# Substitutions in a minibinder for a DUF386 protein

The target is a DUF386 domain-containing protein from Planctomycetota.

Target sequence: MIVDHIKNHAKYMHLPHRILRAIEYLASTDFTFVENGQYELDGKNLVSIVNRYKTKLPEQAVWESHRKYIDVQFMAGGSERVGHISLANAPAIKSPYSSEKDVIFYEPGTEYFEAPMGTFMIFYPDDIHAPSLALGTPPTPTEVVKVVVKVAV

Starting minibinder sequence: GGGPMSDEEQREIEAEMKILKRQLRQVMYAKFKVQSKIRELKAKLAAGPSPEIKEEIARLEKELAKLRAEDDALFEKLMELRAMQ

Computed backbone of the complex, before any changes:
């Protein structure tokens, strides 16, 4: 897992070329002017998904991983709480791998971090993650502009 | 490698990078617009055959290929400039 502010993107020049394209796209785009939807940056190998939503309560958390794609997620607006656990310490499988959806679901982990606006996150296949969660005490749903770039393995 | 760049050389590289980033954004928005139009036309074609719609899709796919090539070239130039910093 990589988590950093998008302003620091230049220090990641050692990463694979498709991940670099994803990061540059995220760093150079004003998502205020981009509608919700899917945008192919390089066919099915590099797909941007722009979404606007309210963050979820903890009871709605979905813990997942992917096998065919790396997730490059970016907080273009708003903030969220994110669960993470390495596959090496995986919780019990809740739903087995679906090749159609490219997803495995897990029972909840216990470790979380905060992703403020301007944060990008790289989730590899070994990164079990539960994104889109509400921040605060008590957890308070807020509006988010999230961009997920799916990078083919 | 070599010695440190002068302040003038650094400003010139930054100015060129700014131009390239603007061109990349313009090409990206053009690609998204063409992709959106192709999706719209393919949905119409699913409702019934149309040689005119098929020809328009083919023309737009050629345009998309040109935009991808331009995007690739601009991105490679940007990466070359970043490696100089």

All structures and binding effects described here are computed estimates that have not been tested by experiment.

## 1. What happens when Lys21 to Met is paired with Arg39 to Asp?

The variant is predicted to bind far worse than the starting design, which remains the baseline. Both residues lie on the binder's first helix, where Lys21 only grazes target Glu24 and Arg39 grazes target Gln38. The variant has no reliable modelled pose. Such light contacts hardly explain the loss, though making the binder more negative near acidic target residues may contribute.

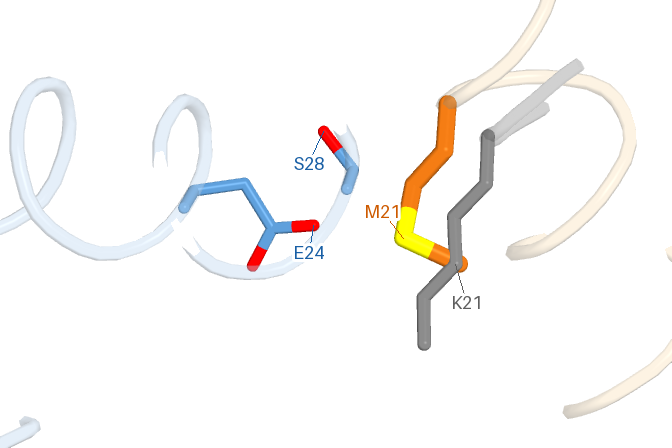
Lys21 to Met near target Glu24 and Ser28, with the old side chain gray, the new one orange and target residues blue. Only one of the repeated predictions is pictured each time, with dashes for its possible hydrogen bonds; some don't hold up in repeat predictions, and the text doesn't count them.

## 2. How does the second helix respond to Asp71 to His with Leu78 to Lys?

The predicted effect is negative, so neither substitution is kept. In the baseline, Asp71 forms a salt bridge with target Arg21, and Leu78 rests against target Glu24. Histidine lacks the negative charge for that bridge, and lysine puts a charge in place of a hydrophobic group. Either could be responsible, and the variant's placement is too uncertain to show new contacts.

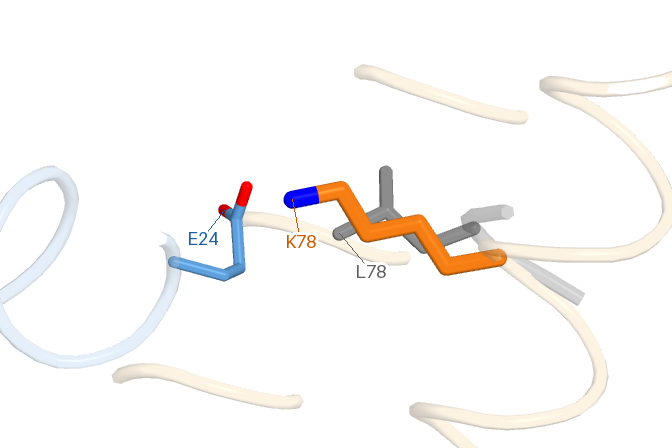
Leu78 to Lys beside target Glu24.

## 3. What does Gln35 to Ser do?

This variant ranks lower and is set aside. Gln35, on the binder's first helix, hydrogen-bonds to the backbone of Glu40 in a target strand. Serine is also polar but may be too short to reach it. With no dependable pose for the variant, that explanation is tentative.

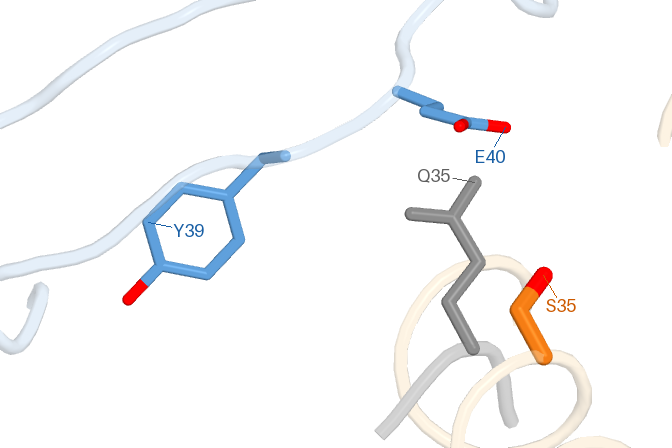
Gln35 to Ser beside target Tyr39 and Glu40.

## 4. What follows from Arg68 to Thr?

The modelled interaction gets stronger, and this variant becomes the baseline. Arg68, on the binder's second helix, forms a salt bridge with target Glu40, whereas threonine only brushes target Arg21 and Leu41. Meanwhile, binder Phe32 trades its packing on target Leu41 for packing on Thr29. Removing a long side chain may let the binder settle differently, which could outweigh the lost bridge.

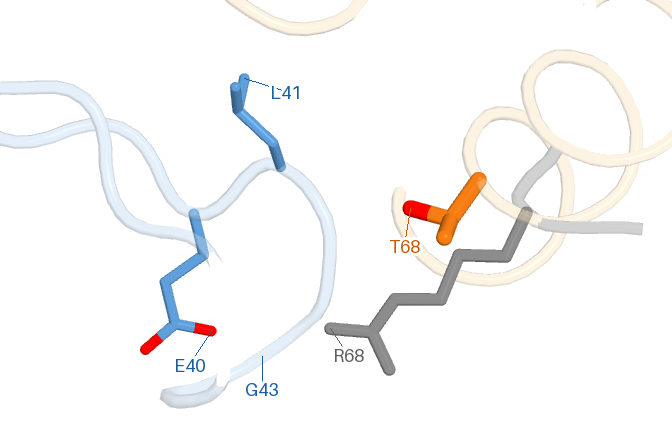
Arg68 to Thr with target Glu40, Leu41 and Gly43.

## 5. How do Arg39 to His and Phe75 to Trp fare together?

The pair is predicted to bind worse and is dropped. In the current baseline, binder Arg39 hydrogen-bonds to the backbone of target Gln38, which histidine scarcely reaches. Phe75, on the second helix, lies against His17, Leu20, Arg21 and Glu24 of a target helix. The bulkier tryptophan loses His17, and binder Glu76 loses its hydrogen bond to that same residue. Either substitution could account for the decline.

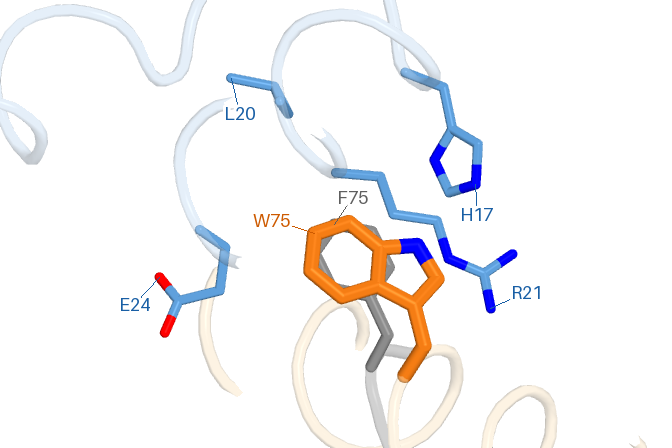
Phe75 to Trp against target His17, Leu20, Arg21 and Glu24.

## 6. What about Phe75 to His on its own?

The predicted effect is strongly negative, and Phe75 stays. No convincing pose emerges for the variant. Histidine is aromatic, but smaller and more polar than phenylalanine, so it probably makes a poor cover for target Leu20 and the hydrocarbon stems of Arg21 and Glu24.

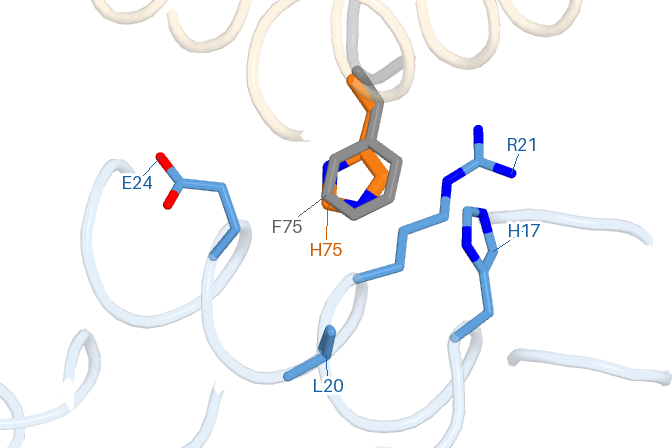
Phe75 to His, laid onto the earlier design's pose, with target His17, Leu20, Arg21 and Glu24.

## 7. What comes of Met28 to Tyr?

The variant ranks far higher and takes over as the baseline, carrying Thr68 with it. Met28, on the binder's first helix, packs against target Tyr25 and Leu41. Tyrosine keeps Tyr25 and exchanges Leu41 for target Ser28. A flat, rigid ring with a polar tip plausibly fits this partly aromatic, partly polar surface more closely than flexible methionine does.

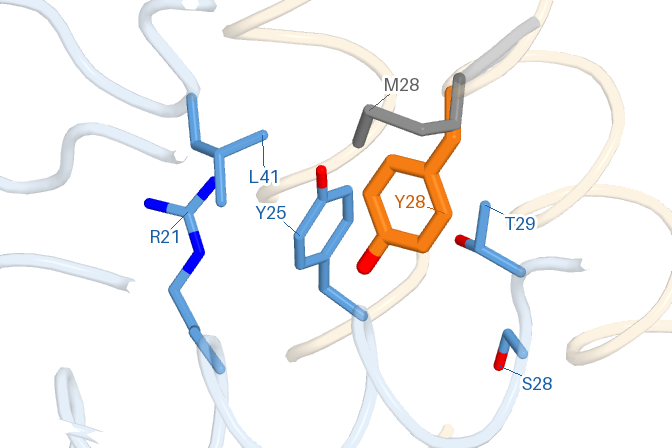
Met28 to Tyr among target Arg21, Tyr25, Ser28, Thr29 and Leu41.

## 8. What is the effect of Lys31 to Glu with Arg39 to Tyr?

The modelled interaction gets much weaker, leaving the baseline as it is. From the binder's first helix, Lys31 and Arg39 hydrogen-bond to the backbone of target Leu41 and Gln38, respectively. Glutamate makes only glancing contact with Leu41, and tyrosine finds no lasting partner. Losing both holds on the strand probably matters, as may placing a negative charge near target Glu40 and Asp42.

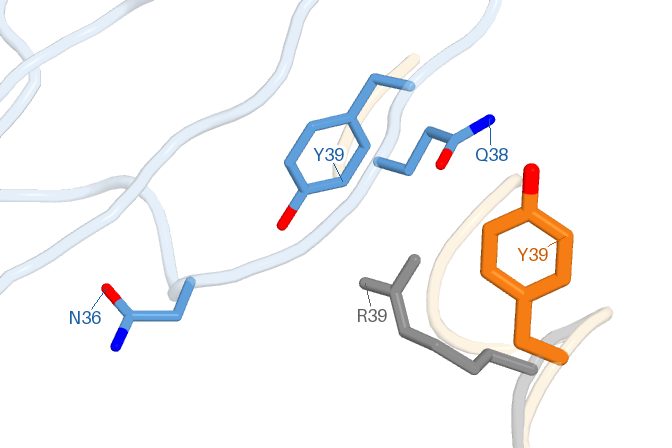
Binder Arg39 to Tyr near target Asn36, Gln38 and Tyr39.

## 9. Does Lys31 to Met alone change the prediction?

Predicted binding is about the same, and the baseline keeps Lys31. Methionine gives up the hydrogen bond to the backbone of target Leu41 and packs against that residue instead. Hydrophobic contact seems to compensate, so the preceding loss is unlikely to come from this hydrogen bond alone.

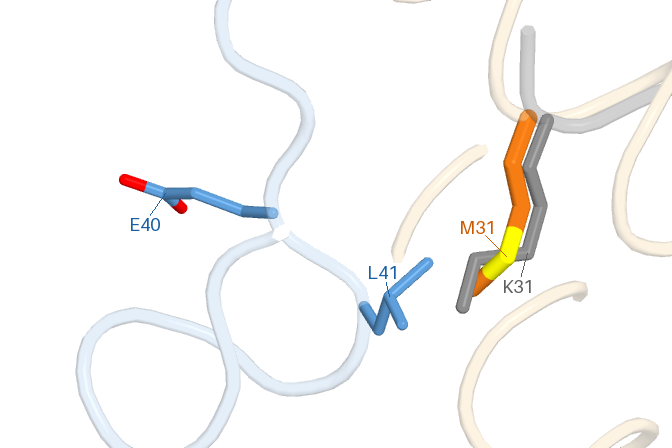
Lys31 to Met beside target Glu40 and Leu41.

## 10. Does the binder's Glu40 to Lys make a difference?

The variant ranks about level with the baseline and is not adopted. Glu40, on the binder's first helix, has no consistent contact with the target, and lysine merely skims target Glu35. The position is probably too peripheral for a charge reversal to count.

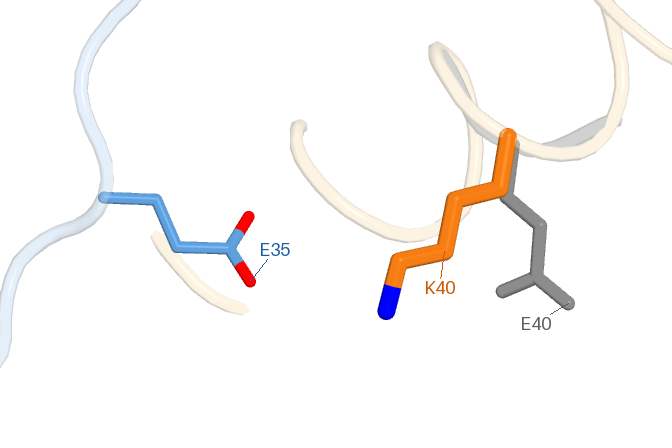
Binder Glu40 to Lys near target Glu35.

## 11. How does Phe75 to Gln compare with the baseline?

It is predicted to bind far worse, so phenylalanine is retained. Glutamine packs only on target Arg21, giving up His17, Leu20 and Glu24. Binder Met79 picks up contact with target His17, but Glu76 loses its hydrogen bond there. Together with the histidine variant, this suggests that the patch needs a broad nonpolar ring.

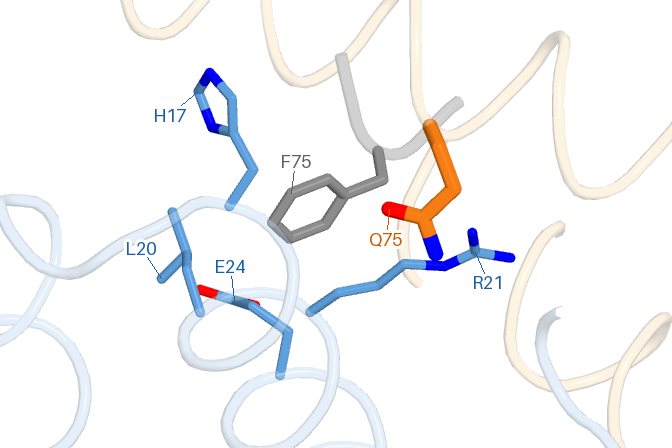
Phe75 to Gln against target His17, Leu20, Arg21 and Glu24.

## 12. What happens with Gln35 to Tyr and Arg82 to Phe?

The predicted effect is negative, and the baseline stands. At binder position 35, tyrosine preserves the packing on target Tyr39 and the backbone hydrogen bond to Glu40, but no longer packs on Glu40. Near the end of the second helix, Phe82 still lies on target Met13 but cannot form arginine's salt bridge with Glu24. Binder Lys31 also loses its hydrogen bond to target Leu41.

New contacts do appear: binder Lys21 packs on target Glu24, while binder Ser36 and Arg39 make a hydrogen bond and a salt bridge, respectively, with target Glu35. They apparently fail to offset the losses, which cannot be assigned to one substitution.

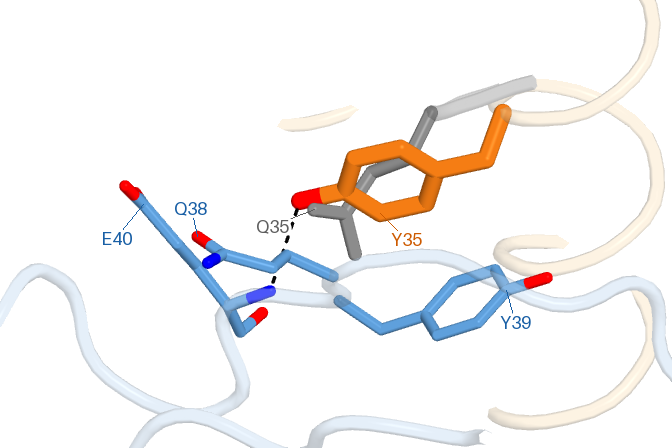
Gln35 to Tyr with target Gln38, Tyr39 and Glu40.

## 13. What does Asp72 to His do?

The modelled interaction is essentially unchanged, and Asp72 stays in the baseline. This second-helix residue both packs on target Arg21 and forms a salt bridge with it. Histidine keeps only the packing. The charge seems dispensable, perhaps because neighboring Asp71 can pair with the same arginine.

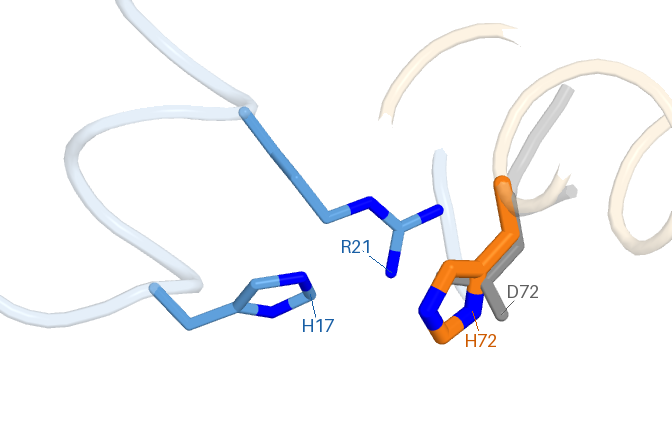
Asp72 to His near target His17 and Arg21.

## 14. How does Gln35 to Ser fare with Thr68 and Tyr28 in place?

This time the variant ranks about the same as the baseline, which keeps Gln35. Serine still packs on target Tyr39 but loses both the packing and the backbone hydrogen bond at target Glu40. The same substitution ranked lower in the starting design, so the substitutions adopted since may make the interface less dependent on this bond.

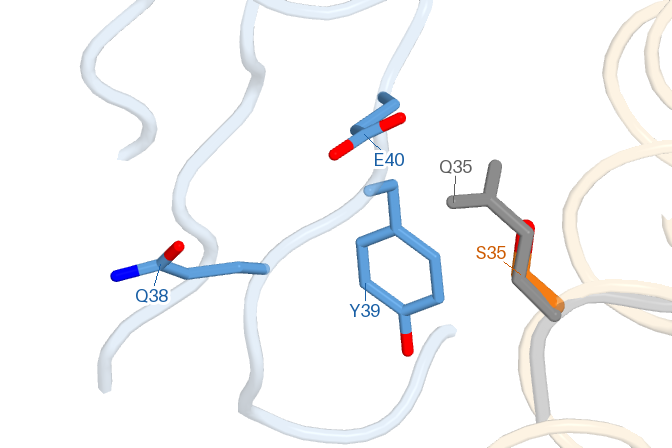
Gln35 to Ser with target Gln38, Tyr39 and Glu40.

## 15. What is the result of Tyr28 to Trp?

The variant is predicted to bind worse and is not carried forward. Tryptophan keeps target Tyr25 but swaps Ser28 for Leu41, returning to the partners methionine had. Being aromatic is evidently not enough: tyrosine's shape, or its hydroxyl, seems to suit the surface toward target Ser28.

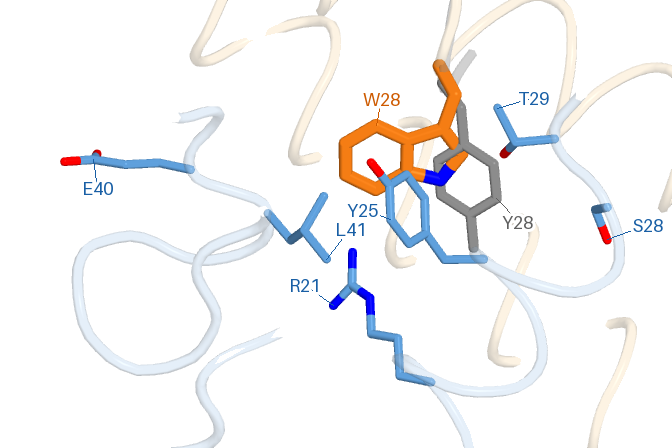
Tyr28 to Trp among target Arg21, Tyr25, Ser28, Thr29, Glu40 and Leu41.

## 16. What do Asp72 to Leu and Glu76 to Asp do together?

The predicted effect is positive, and both second-helix substitutions join the baseline. Leu72 gives up the salt bridge with target Arg21 but still packs on it. Asp76 keeps the hydrogen bond to target His17 without glutamate's packing. Leucine may suit the arginine's hydrocarbon stem and stabilize the binder's helix, while the shorter aspartate may hold its bond with less flexibility. The contacts alone do not explain the gain, and neither substitution is tested separately.

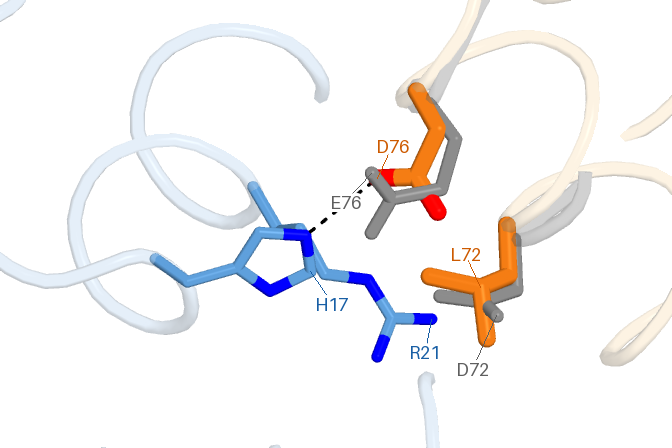
Asp72 to Leu and Glu76 to Asp with target His17 and Arg21.

## 17. What follows from Tyr28 to Glu?

The modelled interaction becomes far weaker, so Tyr28 remains. Glutamate forms a salt bridge with target Arg21 and a hydrogen bond with Thr29, but abandons the packing on Tyr25 and Ser28. Binder Leu72 also comes away from target Arg21, and binder Arg82 from target Ala10. The new polar bonds appear to be a poor exchange for a well-seated ring.

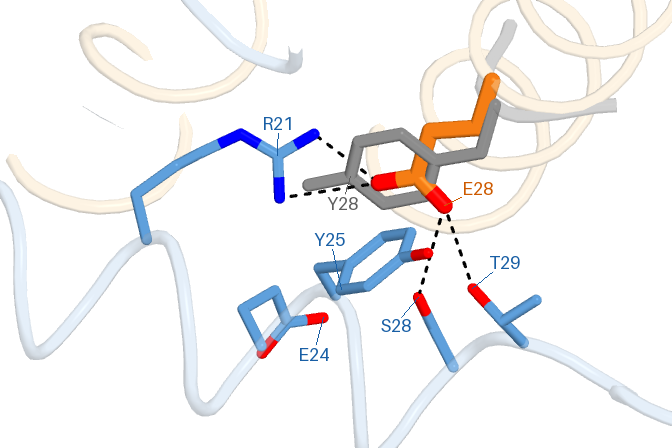
Tyr28 to Glu among target Arg21, Glu24, Tyr25, Ser28 and Thr29.

## 18. Does Ala83 to Asn matter?

Predicted binding barely moves, and the baseline is unchanged. At the end of the binder's second helix, alanine and asparagine both make only faint contact with Met13 in a target loop. Binder Met79 gains packing on Met13, with no evident benefit. Position 83 probably lies too near the rim to have much influence.

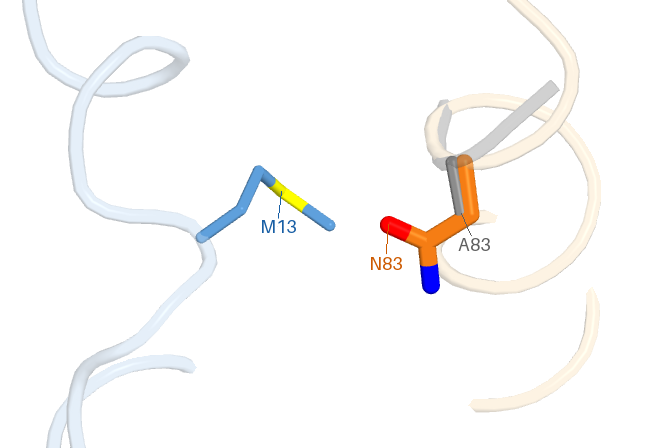
Ala83 to Asn near target Met13.

## 19. How do Ser36 to Gly and Asp71 to Glu compare with the baseline?

The variant ranks about the same, and neither substitution is adopted. On the first helix, glycine loses serine's marginal contact with target Tyr39. On the second, glutamate preserves the salt bridge with target Arg21. Binder Tyr28 also gains a hydrogen bond to the backbone of target Tyr25. Either acid seems able to serve at position 71, although opposing effects of the two substitutions could cancel.

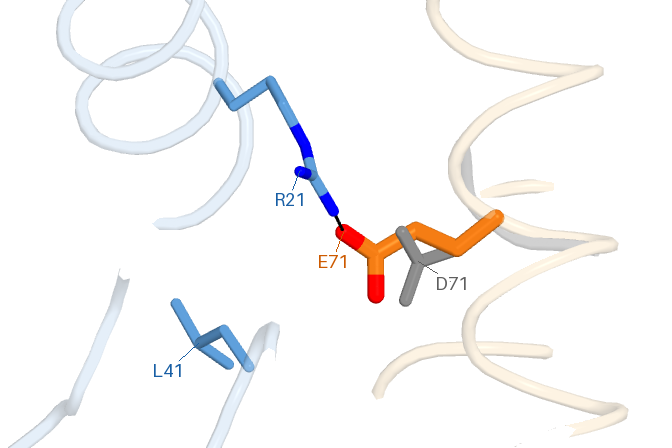
Asp71 to Glu with target Arg21 and Leu41.

## What the predictions favor for this target

The best design overall is variant 16, which combines Met28 to Tyr, Arg68 to Thr, Asp72 to Leu and Glu76 to Asp. It is predicted to bind far better than the starting design, with a confidently modelled interface.

Final sequence: GGGPMSDEEQREIEAEMKILKRQLRQVYYAKFKVQSKIRELKAKLAAGPSPEIKEEIARLEKELAKLTAEDLALFDKLMELRAMQ

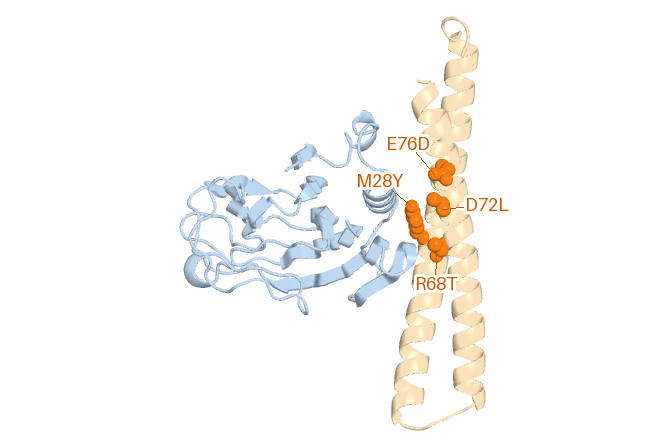
The final complex, with the target pale blue, the binder pale orange and side chains that differ from the start as orange spheres.

Above all, the predictions favor well-fitted aromatic rings against the target's helix. Binder position 28 does best with tyrosine, on target Tyr25 and Ser28. Position 75 does best with phenylalanine, across target His17, Leu20, Arg21 and Glu24. Binder Phe32, never varied, adds packing on target Tyr25, Thr29, Val34 and Tyr39.

On the second helix, the favored arrangement has an acid at 71 and leucine at 72 facing target Arg21, with aspartate at 76 bonding to His17. Binder Leu78 and Arg82 meet target Glu24, though each is replaced only alongside another substitution. At 68, threonine, which finally packs on target Asp42, is preferred to arginine.

Along the target's strand, binder Lys31, Gln35 and Arg39 supply backbone hydrogen bonds. Methionine at 31 and serine at 35 are tolerated once Tyr28 and Thr68 are present. Every variant replacing Arg39 ranks lower, but each also carries a second substitution. Binder positions 40 and 83 appear to matter little.

The predictions argue against polar replacements for Phe75, against glutamate or tryptophan at 28, and, less certainly, against tryptophan at 75. They also caution against trading ring packing for a salt bridge: both adopted changes at 68 and 72 give up such a bridge, while the one gained at 28 comes with a large predicted loss.